The target was a lipoprotein from Aureispira, possibly just one domain of it.

Target sequence: MKKMTFAALASMAIAVLGTSCTKTQTTPAEPGKAMVTLHLGINTDLTNDTTYNGGSQIQYENVPSGTVIQFVIDSEDLQENPVSGYAYDKLTSTATVDGSGNVSVELPAIATPLNVEVKFPDLELDEKKERYNTVTSQNEVITETKIFTKGKEDISIWDGATIIQEHNY

Starting binder sequence: QSPPFNEEEIMRMQMRLIEKFRDDEELARQLAILFFEFLRAGFKEQLRVMRRVFRRLRRKDPREGERFVRFVRRNIEEMERLRAAA

Here is the predicted structure of the unmutated complex.
Amino acid sequence: MKKMTFAALASMAIAVLGTSCTKTQTTPAEPGKAMVTLHLGINTDLTNDTTYNGGSQIQYENVPSGTVIQFVIDSEDLQENPVSGYAYDKLTSTATVDGSGNVSVELPAIATPLNVEVKFPDLELDEKKERYNTVTSQNEVITETKIFTKGKEDISIWDGATIIQEHNY
Amino acid sequence: QSPPFNEEEIMRMQMRLIEKFRDDEELARQLAILFFEFLRAGFKEQLRVMRRVFRRLRRKDPREGERFVRFVRRNIEEMERLRAAA
Repeated sequence: MKKMTFAALASMAIAVLGTSCTKTQTTPAEPGKAMVTLHLGINTDLTNDTTYNGGSQIQYENVPSGTVIQFVIDSEDLQENPVSGYAYDKLTSTATVDGSGNVSVELPAIATPLNVEVKFPDLELDEKKERYNTVTSQNEVITETKIFTKGKEDISIWDGATIIQEHNY
Repeated sequence: QSPPFNEEEIMRMQMRLIEKFRDDEELARQLAILFFEFLRAGFKEQLRVMRRVFRRLRRKDPREGERFVRFVRRNIEEMERLRAAA
């Protein structure tokens, strides 16, 4: 079972249900779906942070439009009867960040919650910041290219869920 | 960072189910083992343990299976609301 699909399980279920009666049930093994929307921020401008109660509060910019986000599901978690000790494939879905910093994806899901591993690419972007210049004795605004990284996130989904979350680099 | 389950609610659910099905010794034993595994697992594996609980319940009493799924979903939703509010 290297590539376990719902189609194989649906075929068995259809044969059983279709022979016993003329009901509206057609394919009990067709996977349900969940919708996931992430709003993604990144701190590329250090000069716009605000002061609040004795500290700085980060003002996030949107992650750039076109950034590709990966959503990984272990296909074992979609199985009705997973085989113990069997190596199941991972299902990888991708989606791109839009002009408002949002990414949306529809994922397969079942009645019980399952884990989705969300993977974020490294982003090479300009970082805007202030630096004191000891020669001129003045603060100056500079821009330096930086690699922004973000660790994976785990989210839970189930059939019919609409998940909306905010995550920042 | 995955949100934790509310352990007190999970333990109360465990006790309710074991008491309800105590006359089915094999099911009660399986549930006890699965809830023990849950208490020792990280969040990702906790979801898999809960799915195994669901399968056992659904096989015995589909209504209890459905009730359990709703309980788990609500527990996760509540923990996520608390995380987002922090």

All structures and binding effects described here were predicted by computation, and none was measured in a laboratory.

The first mutant combined p.Phe43Pro and p.Phe54Tyr in the binder's third helix and was predicted to be helpful. Phe43 had only grazed the target's Ser156, and proline made no lasting contact. Tyr54 rested against the target's Thr112 as phenylalanine had, keeping the aromatic ring while adding a hydroxyl. These contacts did not explain the gain, but both substitutions were carried forward as the baseline, the best design so far.

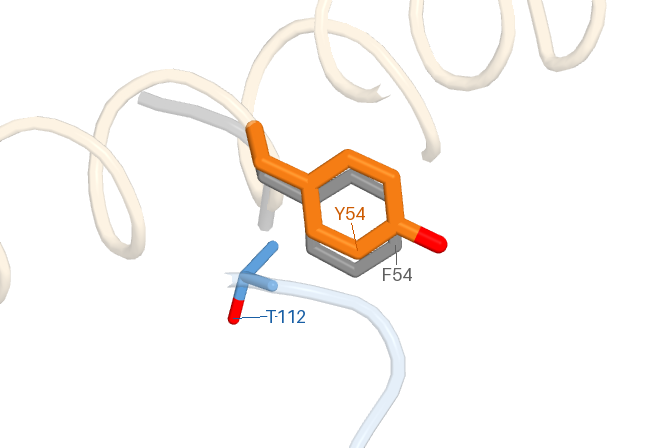
Binder substitution p.Phe54Tyr beside the target's Thr112, with the old side chain in gray, the new one in orange and target residues in blue. In every panel, a dashed line is a polar contact in that particular model; only those that persist from model to model count as bonds in the text.

Next came p.Tyr54Arg with p.Arg83Lys, a pair predicted to be harmful. Arg54 left the target's Thr112 for a salt bridge with the target's Glu80, while Lys83, in the fourth helix, lost a faint contact. The binder's Arg51 and Arg55 each lost a hydrogen bond to the target backbone. The new charge pair may have been poor compensation for those bonds and the ring's packing.

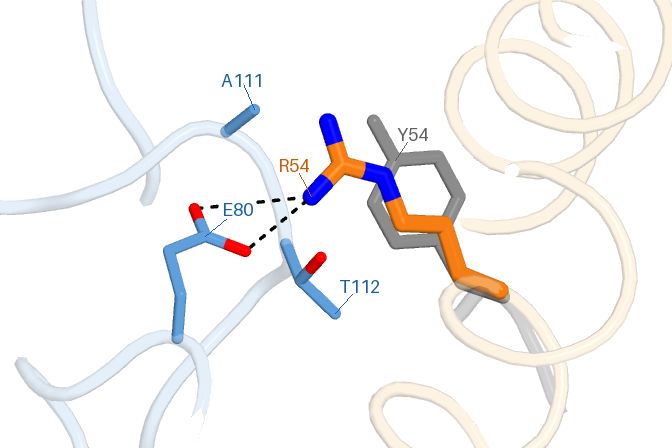
Binder substitution p.Tyr54Arg, with the target's Glu80, Ala111 and Thr112.

Together, p.Leu47Ile and p.Arg48Tyr were predicted to be very harmful. Binder residue 47 moved from the target's Leu114 and Asn115 to Pro113. Arg48 had formed salt bridges with the target's Asp74 and Asp77, whereas tyrosine only lay against Asp77 and hydrogen-bonded to it. Removing a positive charge from this acidic patch was a plausible cost, though the branched isoleucine could also have contributed.

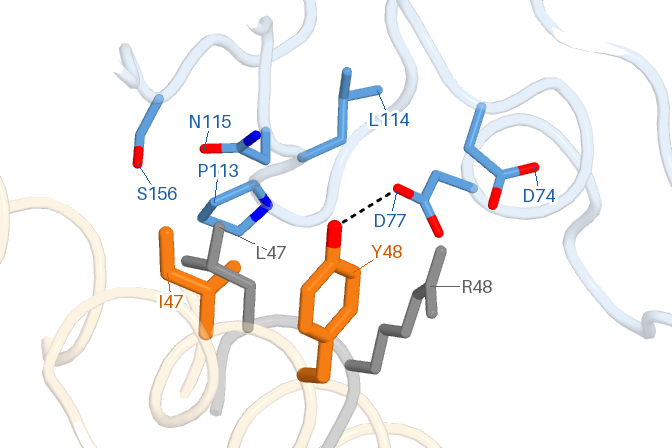
Binder substitutions p.Leu47Ile and p.Arg48Tyr, with target residues including Asp74, Asp77, Pro113, Leu114 and Asn115.

A strongly harmful effect was predicted for p.Arg55Tyr with p.Glu80Leu. The binder's Arg55 had donated hydrogen bonds to the backbone of the target's Gln79 and Glu80 and leaned on Pro82; tyrosine merely lay against the target's Glu80. In the fourth helix, Leu80 kept little of the glutamate's contact with the target's Gln165. Exposed backbone carbonyls welcome flexible donors, so arginine was probably hard to replace with a rigid ring.

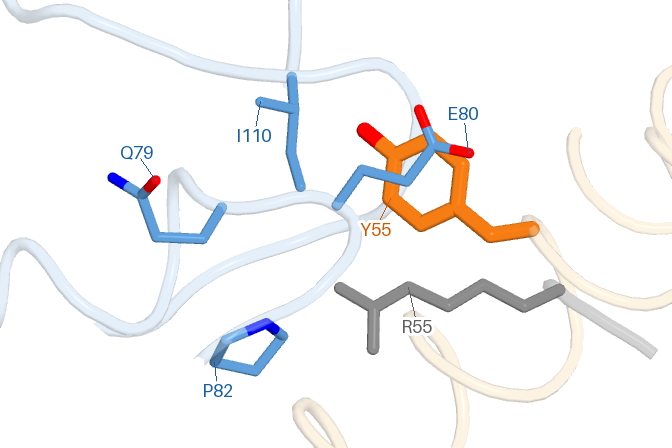
Binder substitution p.Arg55Tyr, with the target's Gln79, Glu80, Pro82 and Ile110.

The mutant carrying p.Lys44Tyr and p.Arg73Ile was predicted to be harmful. Tyr44 preserved the lysine's contact with the target's Asn115 and added a hydrogen bond to Asp77. Ile73 stayed against the target's Trp158 and reached Pro113, but could not reproduce the arginine's hydrogen bond to the Ala111 backbone. That missing bond, or the loss of positive charge, may have outweighed the new contacts.

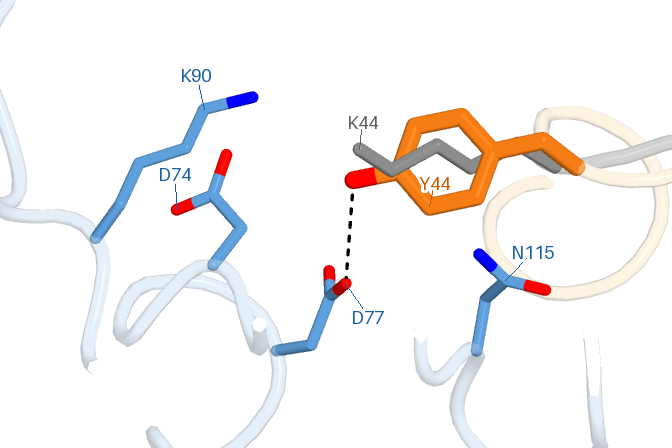
Binder substitution p.Lys44Tyr, with the target's Asp74, Asp77, Lys90 and Asn115.

Pairing p.Ile76Val with p.Glu77Gln was predicted to be harmless, without a clear benefit, so the baseline stood. The shorter Val76 lost the target's Ser156 but still met Pro113 and Trp158, and Gln77 lay against Trp158 as glutamate had. Preserving the packing apparently mattered more than preserving the binder's charge at 77.

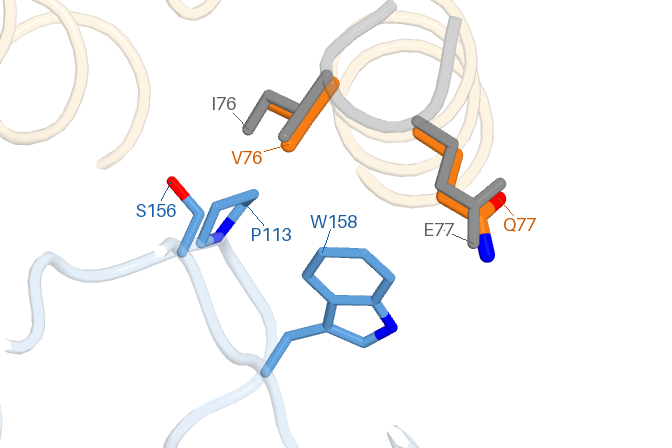
Binder substitutions p.Ile76Val and p.Glu77Gln, with the target's Pro113, Ser156 and Trp158.

For p.Gln1Leu with p.Lys44Phe, the predicted effect was harmful. Gln1, at the binder's tip, had brushed the target around Asp154, and leucine found no steady partner. Phe44 kept the target's Asn115 and also pressed against Asp154. A nonpolar ring offers little to a carboxylate, which may explain why the extra contact did not pay.

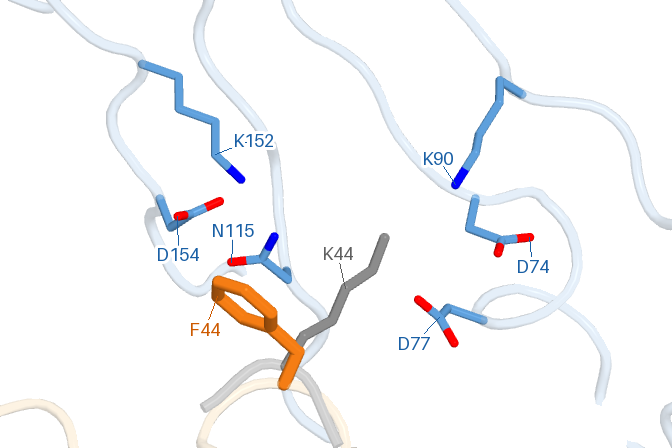
Binder substitution p.Lys44Phe, with target residues including Asn115, Lys152 and Asp154.

The combination of p.Arg51His and p.Val72Leu was predicted to be helpful. Arg51 had formed a salt bridge with the target's Asp77 and hydrogen bonds to Thr112 and the Pro113 backbone. Histidine kept the Thr112 bond and took over the bonds to the target's Gln79 and Glu80 backbone from the binder's Arg55, which turned to the target's Asn81. Leu72 met the target's Pro113 as valine had, and the binder's Leu47 joined it there.

A better arranged polar network or fuller packing around the proline could have been responsible. Neither substitution was tested alone, and both entered the new baseline.

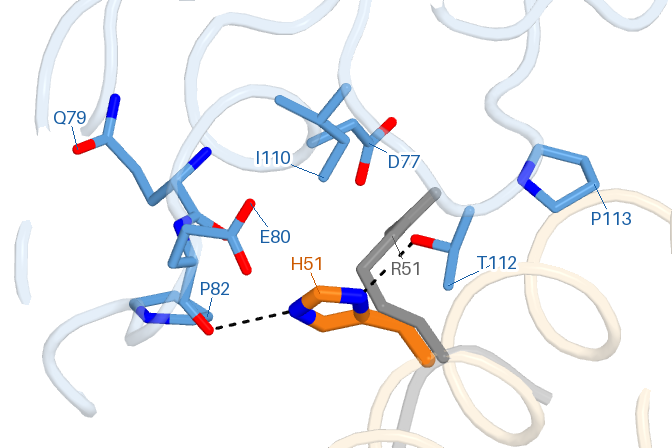
Binder substitution p.Arg51His, with target residues including Asp77, Gln79, Glu80, Thr112 and Pro113.

Introducing p.Leu47Ile and p.Leu72Ile was predicted to be very harmful. Both isoleucines still reached the target's Pro113, but Ile47 lost Asn115, and the binder's Arg55 lost its bond to the target's Asn81. Contacts gained elsewhere did not rescue the mutant. Isoleucine has the same formula as leucine but branches nearer the backbone, so shape was the likely problem.

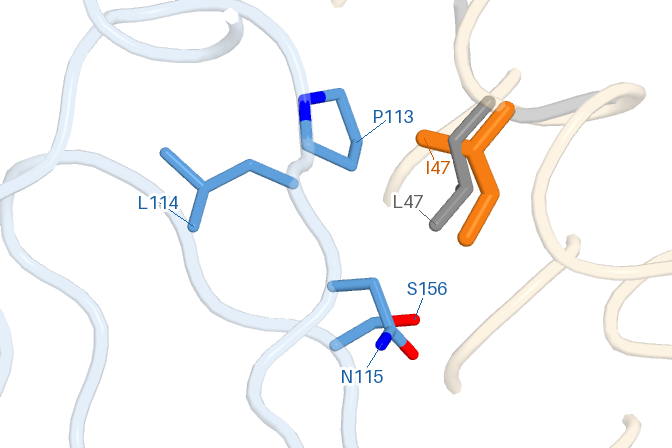
Binder substitution p.Leu47Ile, with the target's Pro113, Leu114, Asn115 and Ser156.

With p.Arg58Glu and p.Ile76Met, the prediction was severely harmful, and no reliable bound arrangement emerged. The binder's Arg58 had paired with the target's Glu80, which a glutamate would be expected to repel. Ile76 had fitted against the target's Pro113, Ser156 and Trp158, where a longer methionine might have sat poorly. Either could have caused the loss.

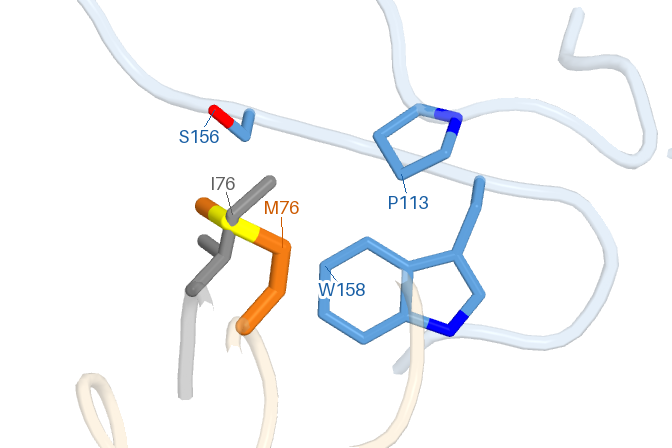
Binder substitution p.Ile76Met, with the target's Pro113, Ser156 and Trp158.

Substitutions p.Lys44Ser and p.Arg73Ile were predicted to be highly harmful. In this baseline, Lys44 touched the target's Asn115 and formed a salt bridge with Asp154, despite the nearby Lys152; serine scarcely reached either partner. Ile73 kept the target's Trp158 but lost the Ala111 bond. The binder shifted, and its His51 and Arg55 lost their bonds to the target's 79–81 loop, suggesting that the replaced residues had helped position the wider interface.

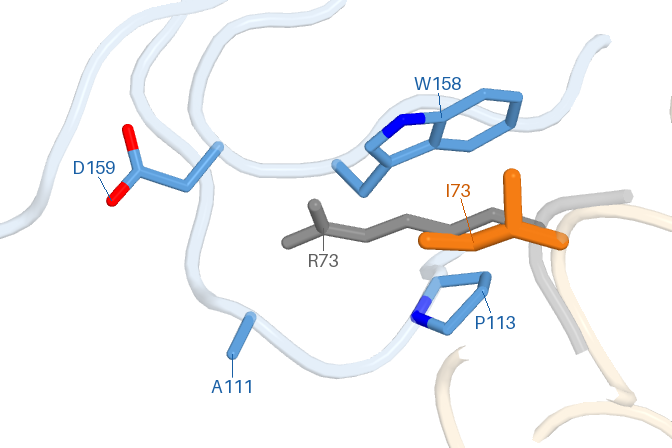
Binder substitution p.Arg73Ile, with the target's Ala111, Pro113, Trp158 and Asp159.

A harmful result was predicted for p.Leu47Arg with p.His51Arg. Arg47 gained a hydrogen bond to the target's Ser156 but left Pro113. Arg51 recovered its salt bridge with the target's Asp77, yet lacked the histidine's bonds to the target's Thr112 and Glu80 backbone. The long side chains seemed to fit less well, although their separate effects were unresolved.

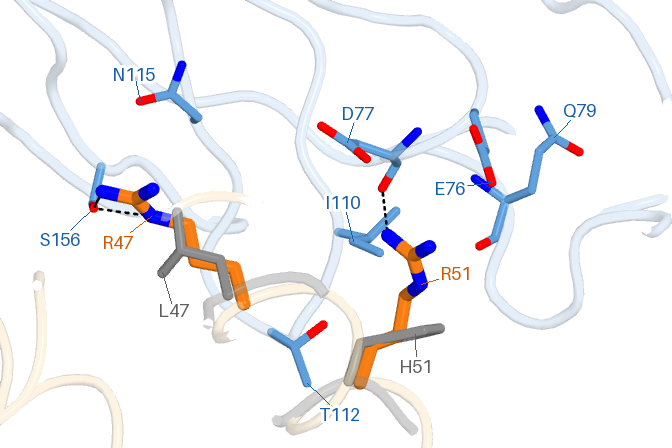
Binder substitutions p.Leu47Arg and p.His51Arg, with target residues including Asp77, Gln79, Thr112, Asn115 and Ser156.

The double substitution p.Arg73Phe and p.Ile76Phe was predicted to be very harmful, leaving the binder's placement uncertain. Both original residues had lain against the target's Trp158. Phenylalanine could not supply the Arg73 hydrogen bond to the target's Ala111, and two rigid rings may have crowded the tryptophan.

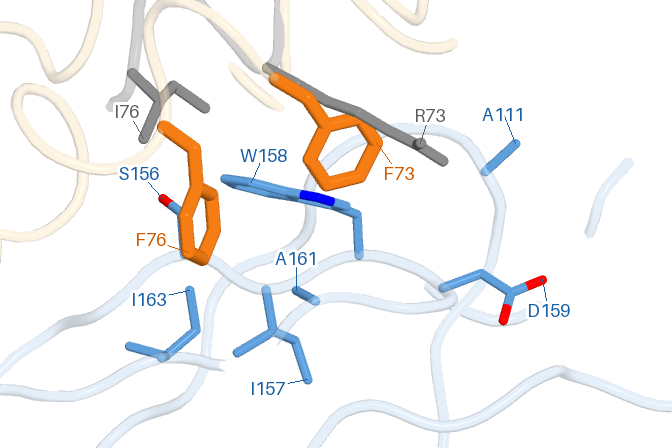
Binder substitutions p.Arg73Phe and p.Ile76Phe laid onto the baseline's pose, with target residues including Ala111, Ser156 and Trp158.

Combining p.Tyr54Lys with p.Leu72Ala was predicted to be severely harmful, and no dependable complex was modelled. Tyr54 and Leu72 had covered the target's adjacent Thr112 and Pro113. A flexible, charged lysine and a tiny alanine probably left too little packing surface for this loop.

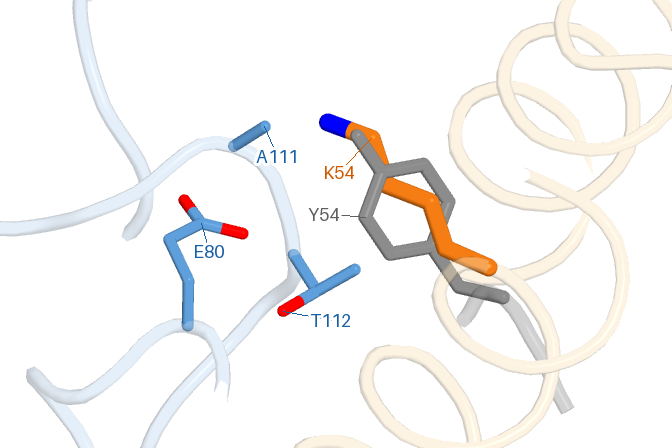
Binder substitution p.Tyr54Lys laid onto the baseline's pose, with the target's Glu80, Ala111 and Thr112.

The mutant with p.Leu47His and p.Ile76Val was predicted to be harmless but no real advance, and was not kept. His47 retained the leucine's contacts with the target's Pro113, Leu114 and Asn115 and added a hydrogen bond to Ser156. Val76 kept the isoleucine's partners, while the binder's Lys44 lost its salt bridge with the target's Asp154. Position 47 apparently tolerated a polar residue that covered the same surface.

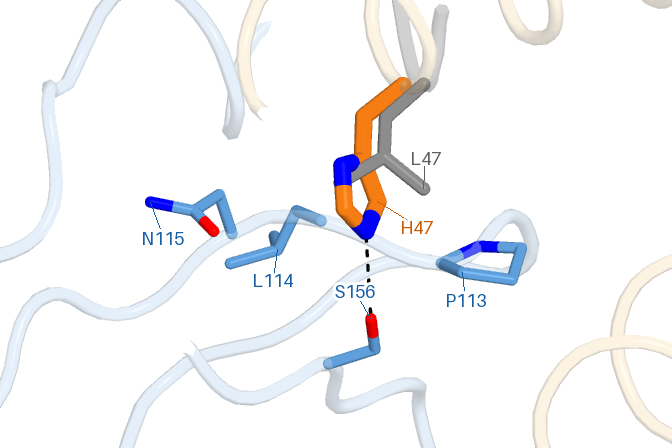
Binder substitution p.Leu47His, with the target's Pro113, Leu114, Asn115 and Ser156.

For p.Gln1Tyr with p.Val69Trp, a strongly harmful effect was predicted. Tyr1 made no persistent contact. Val69, in the fourth helix, had touched the target's Ala111, and tryptophan extended to Thr112. The binder moved, breaking the links from its Lys44 to the target's Asp154 and from its His51 to the target's Gln79. The large ring may have displaced it.

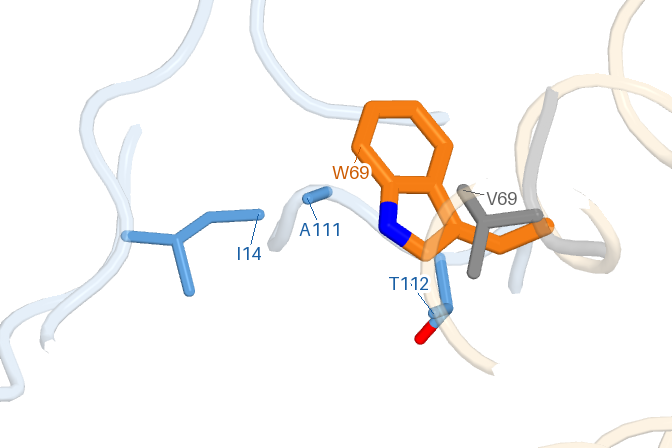
Binder substitution p.Val69Trp, with the old binder laid onto the new pose and target residues including Ala111 and Thr112.

Substitutions p.Arg48Glu and p.Arg73Pro were predicted to be very harmful and gave no trustworthy binding arrangement. Glu48 put a negative charge where arginine had paired with the target's Asp74 and Asp77. Pro73 removed the donor to the target's Ala111 and could also have distorted the fourth helix, because proline lacks a backbone amide hydrogen.

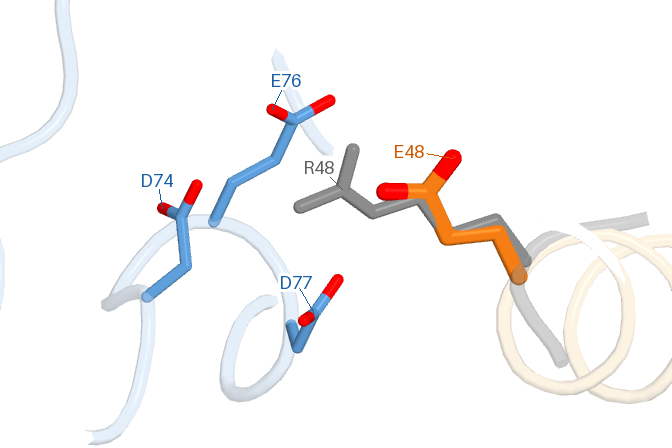
Binder substitution p.Arg48Glu laid onto the baseline's pose, with the target's Asp74, Glu76 and Asp77.

The pair p.Gln1Ser and p.Glu80Arg was predicted to be harmless, with essentially no gain, and the baseline remained. Ser1 turned a glancing contact with the target's Asp154 into a hydrogen bond. The binder's Arg80 exchanged the target's Gln165 for Trp158 and a hydrogen bond to the Ser156 backbone. These positions seemed peripheral enough to accept different polar partners.

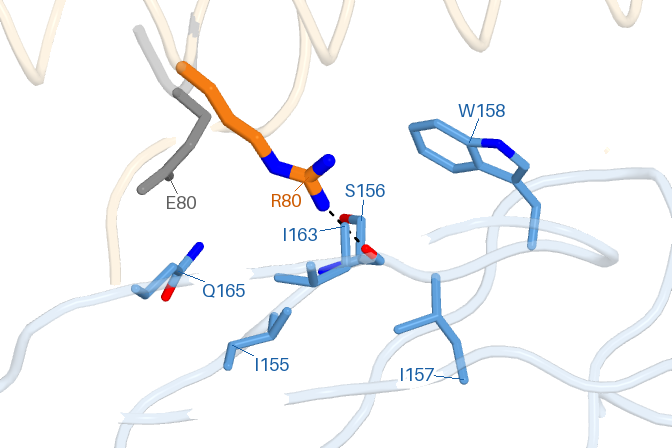
Binder substitution p.Glu80Arg, with target residues including Ser156, Trp158 and Gln165.

The best design overall carried p.Phe43Pro, p.Arg51His, p.Phe54Tyr and p.Val72Leu. It was predicted to bind far better than the starting design, with a confidently modelled interface.

Final binder sequence: QSPPFNEEEIMRMQMRLIEKFRDDEELARQLAILFFEFLRAGPKEQLRVMHRVYRRLRRKDPREGERFVRFLRRNIEEMERLRAAA

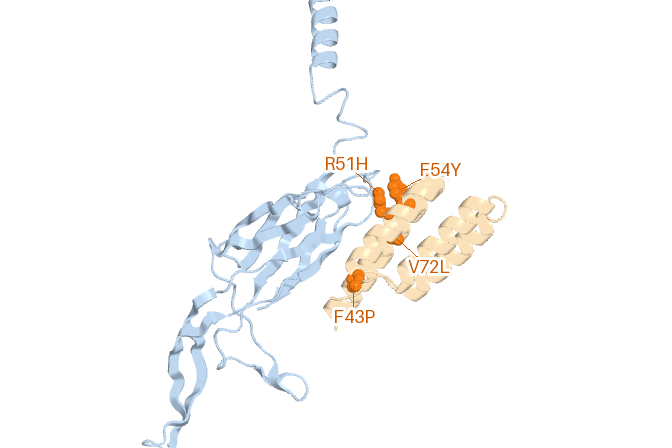
The whole final complex, with the target in pale blue, the binder in pale orange and side chains that differ from the start as orange spheres.

Because substitutions always came in pairs, the preferences at individual positions remained inferences. The predictions favored close packing over the target's Ala111 to Asn115, supplied by the binder's Leu47, an aromatic residue at 54, Val69 and Leu72. Histidine was tolerated at 47, as was valine at 76, where a compact hydrophobic side chain met the target's Pro113 and Trp158.

Around that center, the predictions favored positive residues facing the target's acids: Arg48 for Asp74 and Asp77, Arg58 for Glu80, and Lys44 near Asp154. They also favored hydrogen bonding from the binder's His51 and Arg55 to the target's 79–81 loop, and from Arg73 to the target's Ala111 backbone. Binder positions 1, 77 and 80 accepted the polar alternatives tried.

The predictions argued against acidic residues at binder positions 48 and 58, isoleucine at 47, long basic residues at 54, alanine or isoleucine at 72, bulkier residues at 69 and 76, and the replacements tried for Lys44, Arg55 and Arg73. Overall, they favored a close fit to the target's central loop and strand, surrounded by well-placed charges and hydrogen bonds.